Engineer: Let's begin with the two molecules. The target is a bacterial Fe/B12 periplasmic-binding domain-containing protein, with this sequence: MVCVRIDHYTFGQIAVDGRNFQSDLIIFPERVQENWRRQTGHRLDLADLQTVLSEKPDLLVIGTGYFGRMQVPQETLAALSQAGIAVRLDKTGAVVAEFNRRQQEYARIVAALHLTC

Engineer: The binder is a 67-residue minibinder, and the starting design reads: SSFMERLLSRPPYLGMMVEVAKDLGHDIDPKKAASNDETYQKAKAVLSKHQVMDIFRYALPQEYGIQ

The predicted pose of the binder on its target:
């Protein structure tokens, strides 16, 4: 299986498999969902993660922004746990490093990344 | 603009601009600048327009309640 790789990340900009993106995104094992927008711009609700729930990943890594300003309510984390999805949550720079590193530890890893604040 | 400059010259937004500039390899020391405006102008000069606008879009609702 060919895995998607994150080449580099800086504030508001990410390169994935040689393509550059300037919008929030969800990285799946075989594709990228670009232009990912939440209903509330600084908060991640379960409704914003429906494609992730359909993917049923072993691990979801959540990047909360370069400065970590995206809020992830406990209700969202609880719902993910109830769906059997392990979750790692940190600032996006740390999550990018972890995503690439953990690709060999998990069969299905997904990254939901907020790129700016 | 005068409005964006005034807003982004305030903490914590100025600190965000400086931090991104440092991550991009540009050494900006706010303590050596004559003013926050000088620090802002140095940071704006090295950040892309999209990066500046992204910080502004974050700052605006924080200060004025507009998304």
């Amino acid at each position: 299986m060919v895995c998607v790789r994150i080449d580099h990340y800086t504030f508001g900009q990410i390169a994935v498999d040689g393509r550059n993106f300037q919008s929030d995104l969800i990285i799946f094992p075989e594709r990228v969902q670009e232009n990912w927008r939440r209903q509330t711009g600084h908060r991640l609700d379960l409704a914003d993660l429906q494609t992730v729930l359909s993917e049923k990943p072993d691990l979801l890594v959540i990047g909360t922004g370069y400065f970590g300003r995206m809020q992830v309510p406990q209700e969202t984390l609880a719902a993910l746990s109830q769906a059997g999805i392990a979750v790692r949550l940190d600032k996006t720079g740390a999550v990018v490093a972890e995503f690439n590193r953990r690709q060999q530890e998990y069969a299905r890893i997904v990254a939901a990344l907020h790129l700016t604040c | 603009s005068s409005f964006m400059e005034r807003l982004l010259s305030r903490p914590p937004y100025l600190g965000m601009m400086v931090e991104v500039a440092k991550d991009l390899g540009h050494d900006i020391d706010p303590k050596k600048a004559a003013s926050n405006d000088e620090t802002y102008q140095k940071a704006k000069a090295v950040l892309s327009k999209h990066q500046v606008m992204d910080i502004f879009r974050y700052a605006l609702p924080q200060e004025y309640g507009i998304q």

Engineer: How does that starting design sit on the target?

Analyst: Two binder helices do the work, and everything I say about them is a structure prediction model's view of the interface, not a laboratory result. On helix 2, the binder's Met16, Glu19 and Val20 gather around the target's Phe67, with Val20 also reaching target Phe11 and Tyr66. Asp23 hydrogen-bonds to target Thr10 and Tyr66, and Leu24 touches Thr10. On helix 4, Gln51 hydrogen-bonds to the backbone of Phe11, while Asp54 and Ile55 lie against that same phenylalanine. Asp54 also meets Thr116, and Tyr58 covers target Arg69 and Cys117. This is the current lead until a substitution is predicted to beat it.

Engineer: The first step pairs Met16→Asn on helix 2 with His50→Tyr on helix 4. Does the variant retain, exceed or fall short of the current lead's binding?

Analyst: It falls far short, by prediction, so the starting design stays the current lead. Met16 rests on target Phe67, and His50 only grazes target Gln22. With both changed, the model can't place the binder with any confidence, so there are no new contacts to read. Asparagine is smaller and more polar than methionine, which probably suits an aromatic neighbor less well, but the pair doesn't show which substitution does the damage.

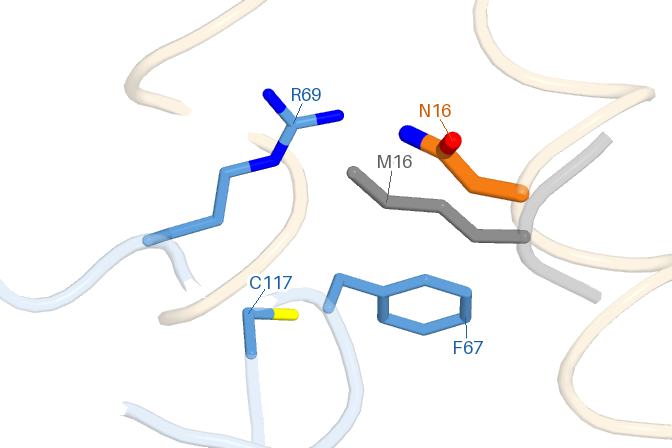
Met16→Asn laid onto the earlier design's pose, with the old side chain gray, the new one orange and the target's Phe67, Arg69 and Cys117 blue. Dashes in these pictures mark polar contacts in a single prediction; only those that persist from model to model count as bonds in the text.

Engineer: Next is Pro61→Glu, near the end of helix 4. Does it improve complementarity with the target?

Analyst: Yes, binding is predicted to improve, and this variant becomes the current lead. Pro61 has no steady contact with the target. Glu61 hydrogen-bonds to the target's His42, adding a polar contact at the edge of the interface. The likely reason is that glutamate's acidic side chain can interact with histidine where proline's cannot.

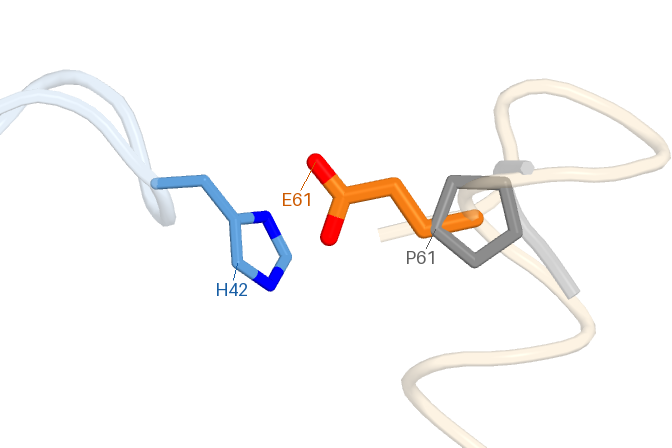
Pro61→Glu beside the target's His42.

Engineer: Now Asp23→Trp on helix 2, together with Gln62→Asn on helix 4. Is binding compromised?

Analyst: Yes, the model expects weaker binding, and the current lead stays. Asp23 hydrogen-bonds to target Thr10 and Tyr66. Trp23 covers Tyr9, Thr10 and Tyr66 instead, but those hydrogen bonds are gone. Residue 62 has no steady contact in either form. Elsewhere, Val20 loses Tyr66 and Gln51 loses its hydrogen bond to the backbone of Phe11, while Met16 gains Arg69. More aromatic surface probably doesn't repay the lost polar contacts, though the two substitutions aren't separated.

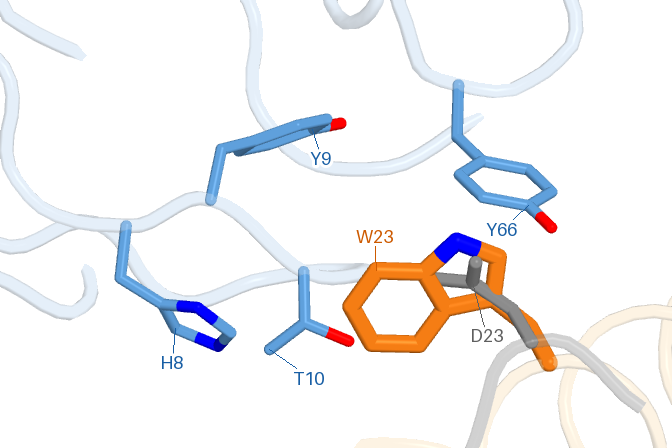
Asp23→Trp near the target's His8, Tyr9, Thr10 and Tyr66.

Engineer: Then Met16→Trp, with Ser48→Gln in the loop before helix 4. In what direction, if any, does binding move?

Analyst: Sharply downward, according to the prediction, so the current lead stands. Trp16 still meets Phe67 and adds Cys117, while residue 48 gives up a marginal contact with target Gln13. The larger change is that the whole binder settles differently. Gln51 and Asp54 both lose Phe11, and Ile55, Phe56 and Ala59 make new contacts in their place. Tryptophan's bulk may be what displaces the helices, but with two substitutions that remains a guess.

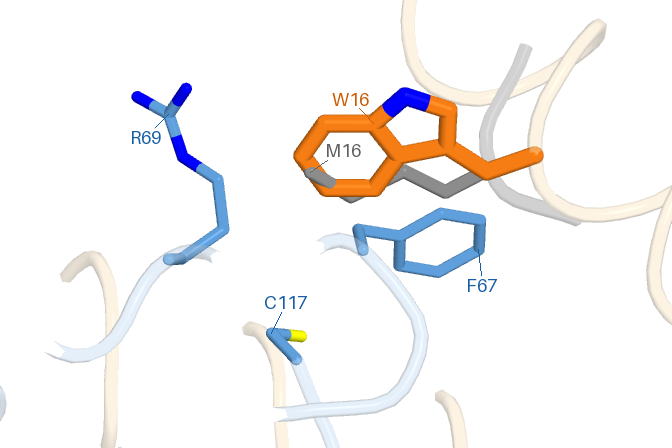
Met16→Trp near the target's Phe67, Arg69 and Cys117.

Engineer: Gln51→Leu comes next, alone, on helix 4. What happens to binding?

Analyst: Binding probably deteriorates, and the current lead is unchanged. Gln51 touches Phe11 and hydrogen-bonds to its backbone. Leu51 can't make that bond, and is left with only a marginal contact with target Gln13. The pose moves too: Asp54 loses Phe11 and Thr116, and Tyr58 loses His42, while Val52 and Phe56 move onto Phe11. Losing the side chain's hydrogen-bonding ability is the likeliest cause.

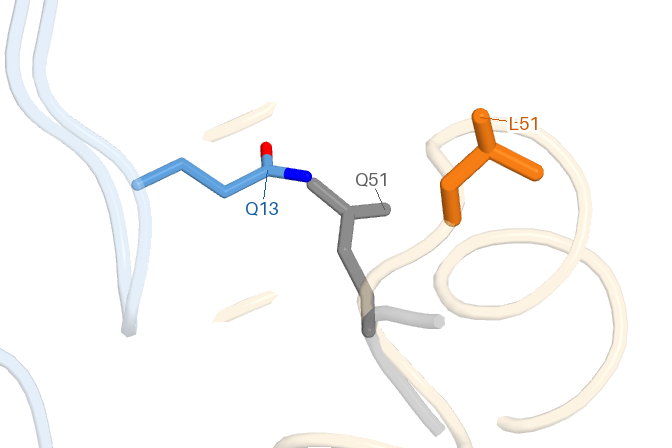
Gln51→Leu near the target's Gln13, with the old binder laid onto the new pose.

Engineer: Now Ser9→Lys on helix 1 and Lys31→Asp in a loop. Does this variant retain, exceed or fall short of the current lead's binding?

Analyst: It roughly retains it, in the model's estimate, and isn't carried forward. Neither position has a steady target contact before or after. The substitutions alter charge on parts of the binder that face away from the interface, which fits an outcome close to neutral.

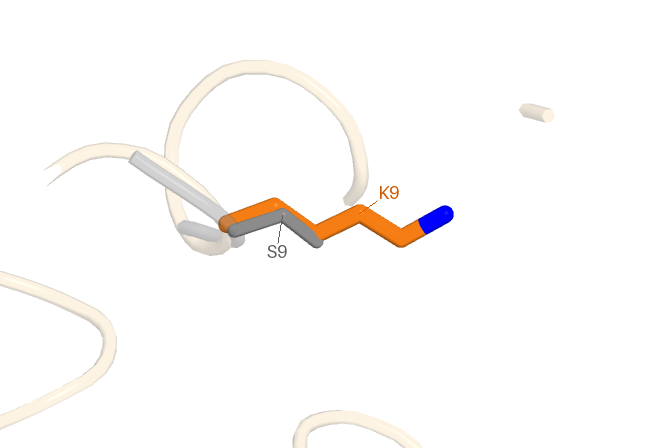
Ser9→Lys, with no target residue close enough to be drawn.

Engineer: Back on helix 4, Ile55→Thr. Does it improve complementarity?

Analyst: No, binding is predicted to worsen, and the current lead stays. Residue 55 lies against target Phe11 in both forms, but threonine is smaller and more polar than isoleucine, so it probably gives that aromatic ring a poorer partner. The pose shifts as well. Gln51 loses both its contact with Phe11 and its hydrogen bond to that residue's backbone, and Glu19 comes away from Phe67. New contacts from Val52, Phe56 and Ala59 don't appear to make up for this.

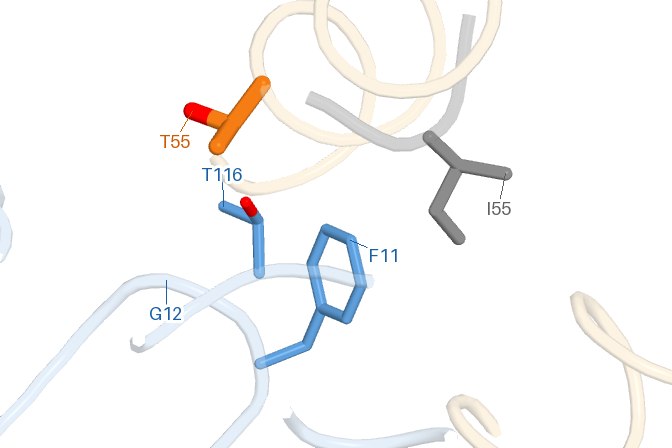
Ile55→Thr near the target's Phe11, Gly12 and Thr116, with the old binder laid onto the new pose.

Engineer: Met16→Ala, this time with nothing else changed. Is binding compromised?

Analyst: Yes, severely, in the prediction, so the current lead holds. Ala16 still reaches Phe67, but with far less side chain to cover it. The binder also shifts, with Gln51 and Asp54 losing Phe11 while Val52, Phe56 and Ala59 move onto it. Since this substitution stands alone, the loss belongs to position 16. The missing bulk is the likely reason.

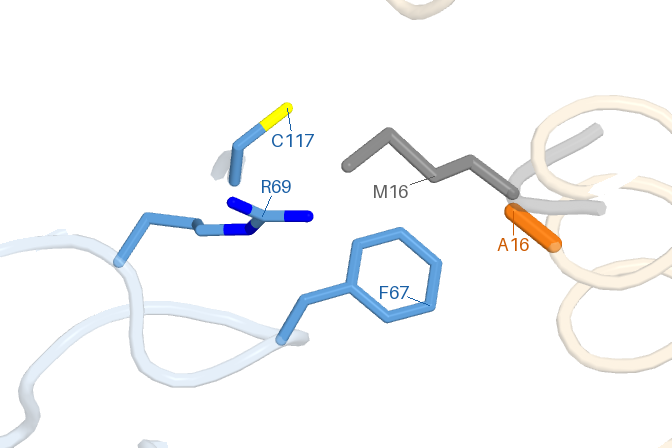
Met16→Ala near the target's Phe67, Arg69 and Cys117.

Engineer: Ile55→Tyr is a larger replacement at a position we've already visited. In what direction does binding move, if at all?

Analyst: Well downward, by the model's reckoning, and the current lead remains. Tyr55 touches more of the target than Ile55 does, reaching Gln13 and Gln22 as well as Phe11. Yet the pose changes around it, and Gln51 and Asp54 lose Phe11. The extra size is probably more than this spot can take without moving the helix. Threonine and tyrosine both fare worse here than isoleucine.

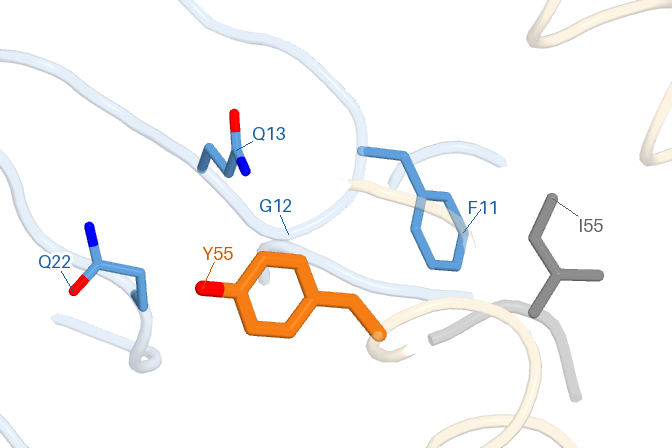
Ile55→Tyr near the target's Phe11, Gly12, Gln13 and Gln22, with the old binder laid onto the new pose.

Engineer: Next, Val20→Trp on helix 2 with Gln51→Val on helix 4. What happens to binding?

Analyst: Binding probably deteriorates, and the current lead is kept. Trp20 touches the same three target residues as Val20: Phe11, Tyr66 and Phe67. Val51 still meets Phe11 but loses the hydrogen bond to its backbone, and the pose shifts. Valine, like leucine before it, has no side-chain group to make that bond, which may explain part of the loss. How much the tryptophan contributes can't be told.

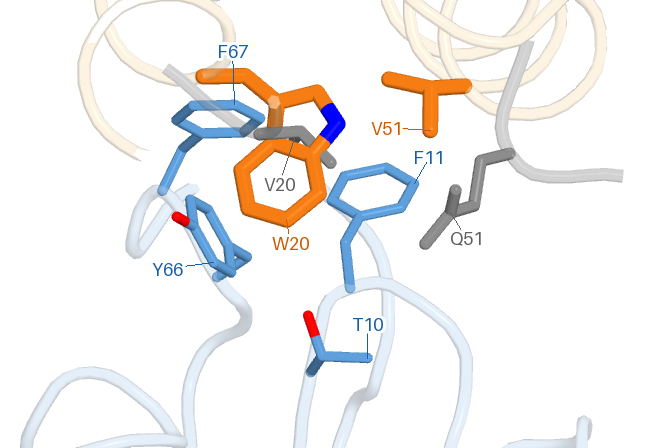
Val20→Trp and Gln51→Val near the target's Thr10, Phe11, Tyr66 and Phe67.

Engineer: Gln51→Trp, then, on its own. Does it retain, exceed or fall short of the current lead's binding?

Analyst: It falls far short in the prediction, and the current lead stays in place. The model finds no placement it trusts, so Gln51's contact and hydrogen bond at Phe11 have no reliable replacement. Tryptophan is much bulkier than glutamine, and crowding is a reasonable suspicion, though without a dependable pose it can't be checked.

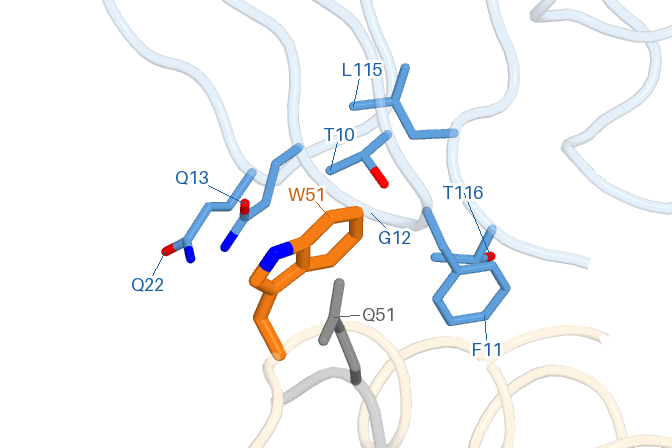
Gln51→Trp laid onto the earlier design's pose, near the target's Thr10, Phe11, Gly12, Gln13, Gln22, Leu115 and Thr116.

Engineer: His50→Ile, also alone. Does it improve complementarity?

Analyst: No, binding is predicted to worsen greatly, so the current lead doesn't change. His50 makes only slight contact with target Gln22, and the isoleucine variant again gets no trustworthy placement. Isoleucine swaps a polar side chain for a greasy one beside a polar glutamine, which is a plausible mismatch. Still, so slight an original contact doesn't explain so large a loss.

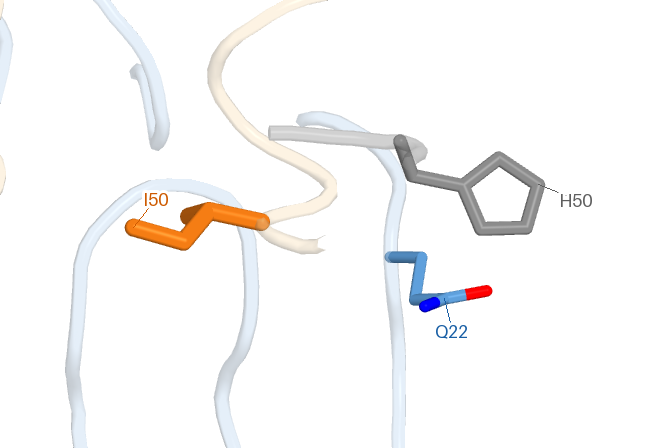
His50→Ile laid onto the earlier design's pose, near the target's Gln22.

Engineer: Now His50→Arg, paired with Arg10→Lys in a loop near the start of the binder. Is binding compromised?

Analyst: It isn't; the model expects it to strengthen, and this variant becomes the current lead. Arg50 lies against target Gln22 and hydrogen-bonds to its backbone, where His50 hardly made contact. Residue 10 has no steady target contact in either form. The long, polar arginine probably accounts for the gain, though the lysine was never tested apart from it.

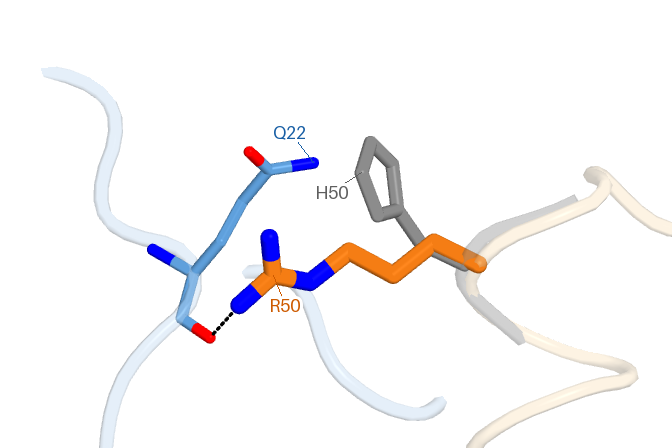
His50→Arg beside the target's Gln22.

Engineer: On helix 2, Met16→Phe with Glu19→Asp. In what direction does binding move, if any?

Analyst: No clear direction; it's predicted to stay about level, and the current lead is retained. Phe16 spreads from Phe67 onto Arg69 and Cys117, and Asp19 still touches Phe67. Glu61 gains a hydrogen bond to the backbone of His42. Against that, Leu24 loses Thr10 and Tyr58 loses its hydrogen bond to Arg69. Gains and losses may simply offset each other.

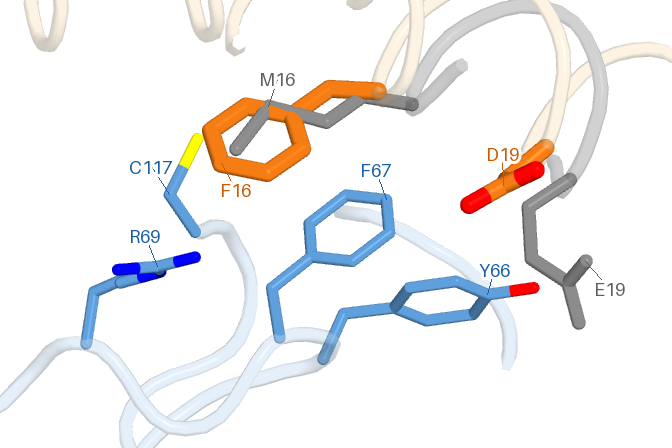
Met16→Phe and Glu19→Asp near the target's Tyr66, Phe67, Arg69 and Cys117.

Engineer: Next is Met16→Tyr with Tyr58→Asp on helix 4. What happens to binding?

Analyst: Binding probably deteriorates, leaving the current lead as it was. Tyr16 touches Phe67, Arg69 and Cys117, and hydrogen-bonds to Arg69. Tyr58 lies against His42, Arg69 and Cys117, with its own hydrogen bond to Arg69. Asp58 forms a salt bridge with Arg69 and a hydrogen bond to His42, but covers only Cys117. The likely cost is tyrosine's broad aromatic surface, which the new charge pairing doesn't seem to repay. The two substitutions can't be separated.

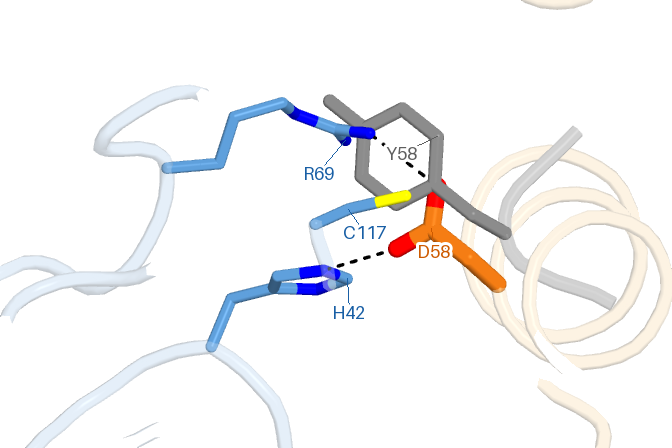
Tyr58→Asp near the target's His42, Arg69 and Cys117.

Engineer: Met16→Leu with Glu19→Ile, both on helix 2. Does the variant retain, exceed or fall short of the current lead's binding?

Analyst: It approximately retains it, as modelled, so the current lead isn't replaced. Leu16 and Ile19 both still rest on Phe67, and the one listed loss is Leu24's contact with Thr10. Both new side chains are apolar, which is compatible with an aromatic neighbor.

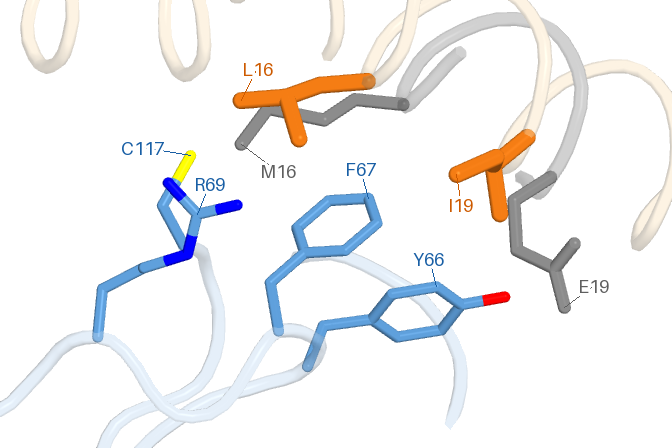
Met16→Leu and Glu19→Ile near the target's Tyr66, Phe67, Arg69 and Cys117.

Engineer: And Met16→Leu by itself, with Glu19 left in place. Does it improve complementarity?

Analyst: No, binding is predicted to worsen, and the current lead stays. Leu16 keeps Phe67, and Leu24 again loses Thr10. That's the same contact change as in the paired variant, so the contacts don't explain why this one does worse. The comparison does suggest that Ile19 offsets some of the cost of Leu16, perhaps by offering Phe67 a more apolar neighbor than glutamate.

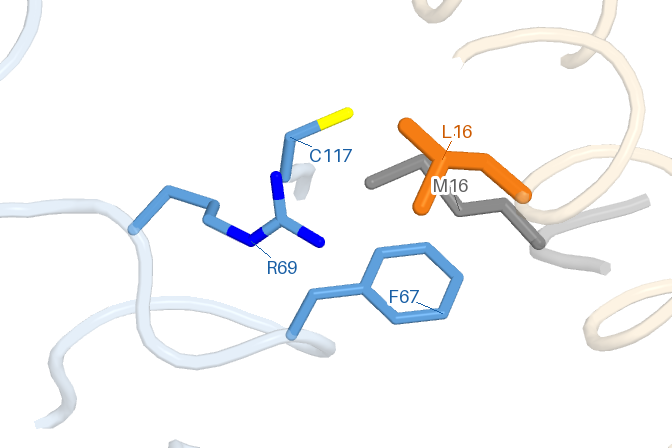
Met16→Leu near the target's Phe67, Arg69 and Cys117.

Engineer: Now Met16→Glu with Val20→Phe, again on helix 2. Is binding compromised?

Analyst: Yes, badly, on the model's view, and the current lead is untouched. Glu16 still touches Phe67 and gains a salt bridge with Arg69. Phe20 keeps Phe11 and Tyr66 but loses Phe67. Leu24 loses Thr10, and the hydrogen bonds from Gln51 to the backbone of Phe11 and from Tyr58 to Arg69 disappear. A charged side chain is probably a poor match for Phe67, even with arginine nearby, but the larger Phe20 may share the blame.

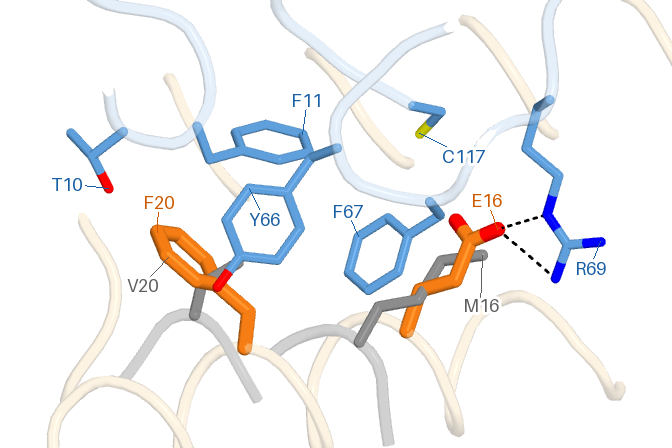
Val20→Phe and Met16→Glu near the target's Thr10, Phe11, Tyr66, Phe67, Arg69 and Cys117.

Engineer: Asp23→Gly on helix 2 with Asp54→Leu on helix 4. In what direction, if any, does binding move?

Analyst: Upward, the model predicts, and this variant becomes the current lead. Gly23 gives up the hydrogen bonds to Thr10 and Tyr66, keeping only a faint contact with Tyr66. Leu54 touches Phe11 and Thr116, just as Asp54 does, but an apolar side chain probably suits Phe11 better than a charged one. Glu19's backbone gains a hydrogen bond to Tyr66, and Arg50 gains one to the backbone of Gly12, while Tyr58 loses His42. The substitutions come together, so neither can claim the improvement.

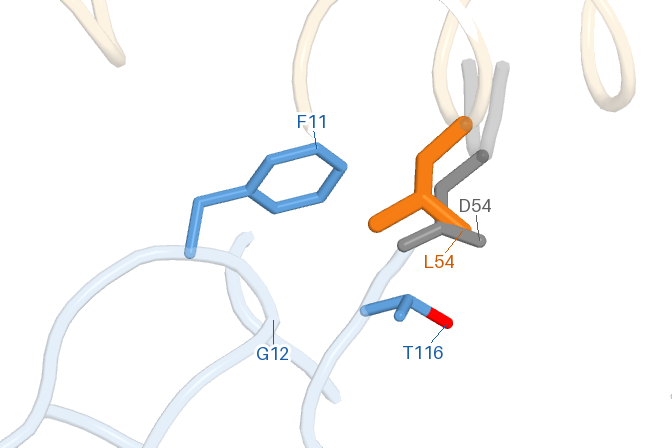
Asp54→Leu near the target's Phe11, Gly12 and Thr116.

Engineer: Which design stands at the end, and how does it compare with the start?

Analyst: That last variant is the overall best, predicted to bind far better than the starting design. It carries Arg10→Lys, Asp23→Gly, His50→Arg, Asp54→Leu and Pro61→Glu. Whether it binds in reality is unknown. Its sequence is: SSFMERLLSKPPYLGMMVEVAKGLGHDIDPKKAASNDETYQKAKAVLSKRQVMLIFRYALEQEYGIQ

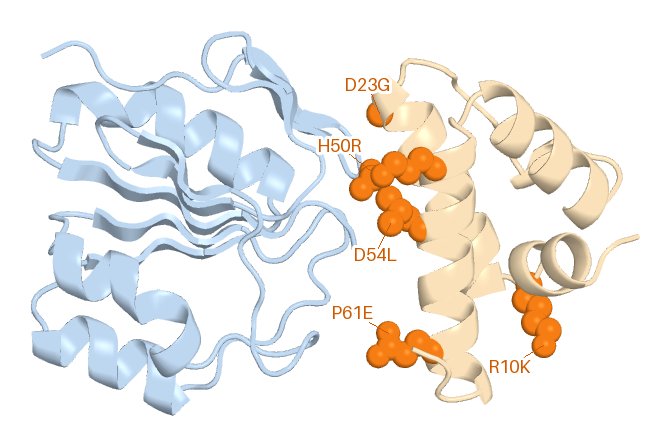
The whole final complex, with the target pale blue, the binder pale orange and the side chains that differ from the start shown as orange spheres.

Engineer: So what does this target want from a binder?

Analyst: The predictions favor an apolar center with polar contacts around it. At the center are the target's Phe11 and Phe67. Position 16 favors methionine: alanine and leucine alone are both predicted to be worse, and phenylalanine only holds level, alongside a change at 19. Asparagine, tryptophan, tyrosine and glutamate all appear in weaker variants, though always with a second substitution. Position 20 is best left as valine, since both larger aromatics come in losing pairs. Position 55 favors isoleucine over smaller, polar threonine or bulkier tyrosine. Leucine at 54 looks favorable against Phe11, with the doubt that it arrived alongside Gly23.

Around that center, position 51 wants glutamine, whose side chain hydrogen-bonds to the backbone of Phe11; leucine, valine and tryptophan all accompany losses. Position 50 favors a long, polar arginine that can reach Gln22, and isoleucine there is predicted to be very costly. Glutamate at 61 suits His42. Tyrosine at 58 is worth keeping for Arg69 and Cys117, though its one replacement was tested in a pair.

What to avoid is judging a substitution by the contacts it adds. Several variants here gain a salt bridge or more aromatic surface and are still predicted to bind worse, often as Gln51 loses its hold on Phe11.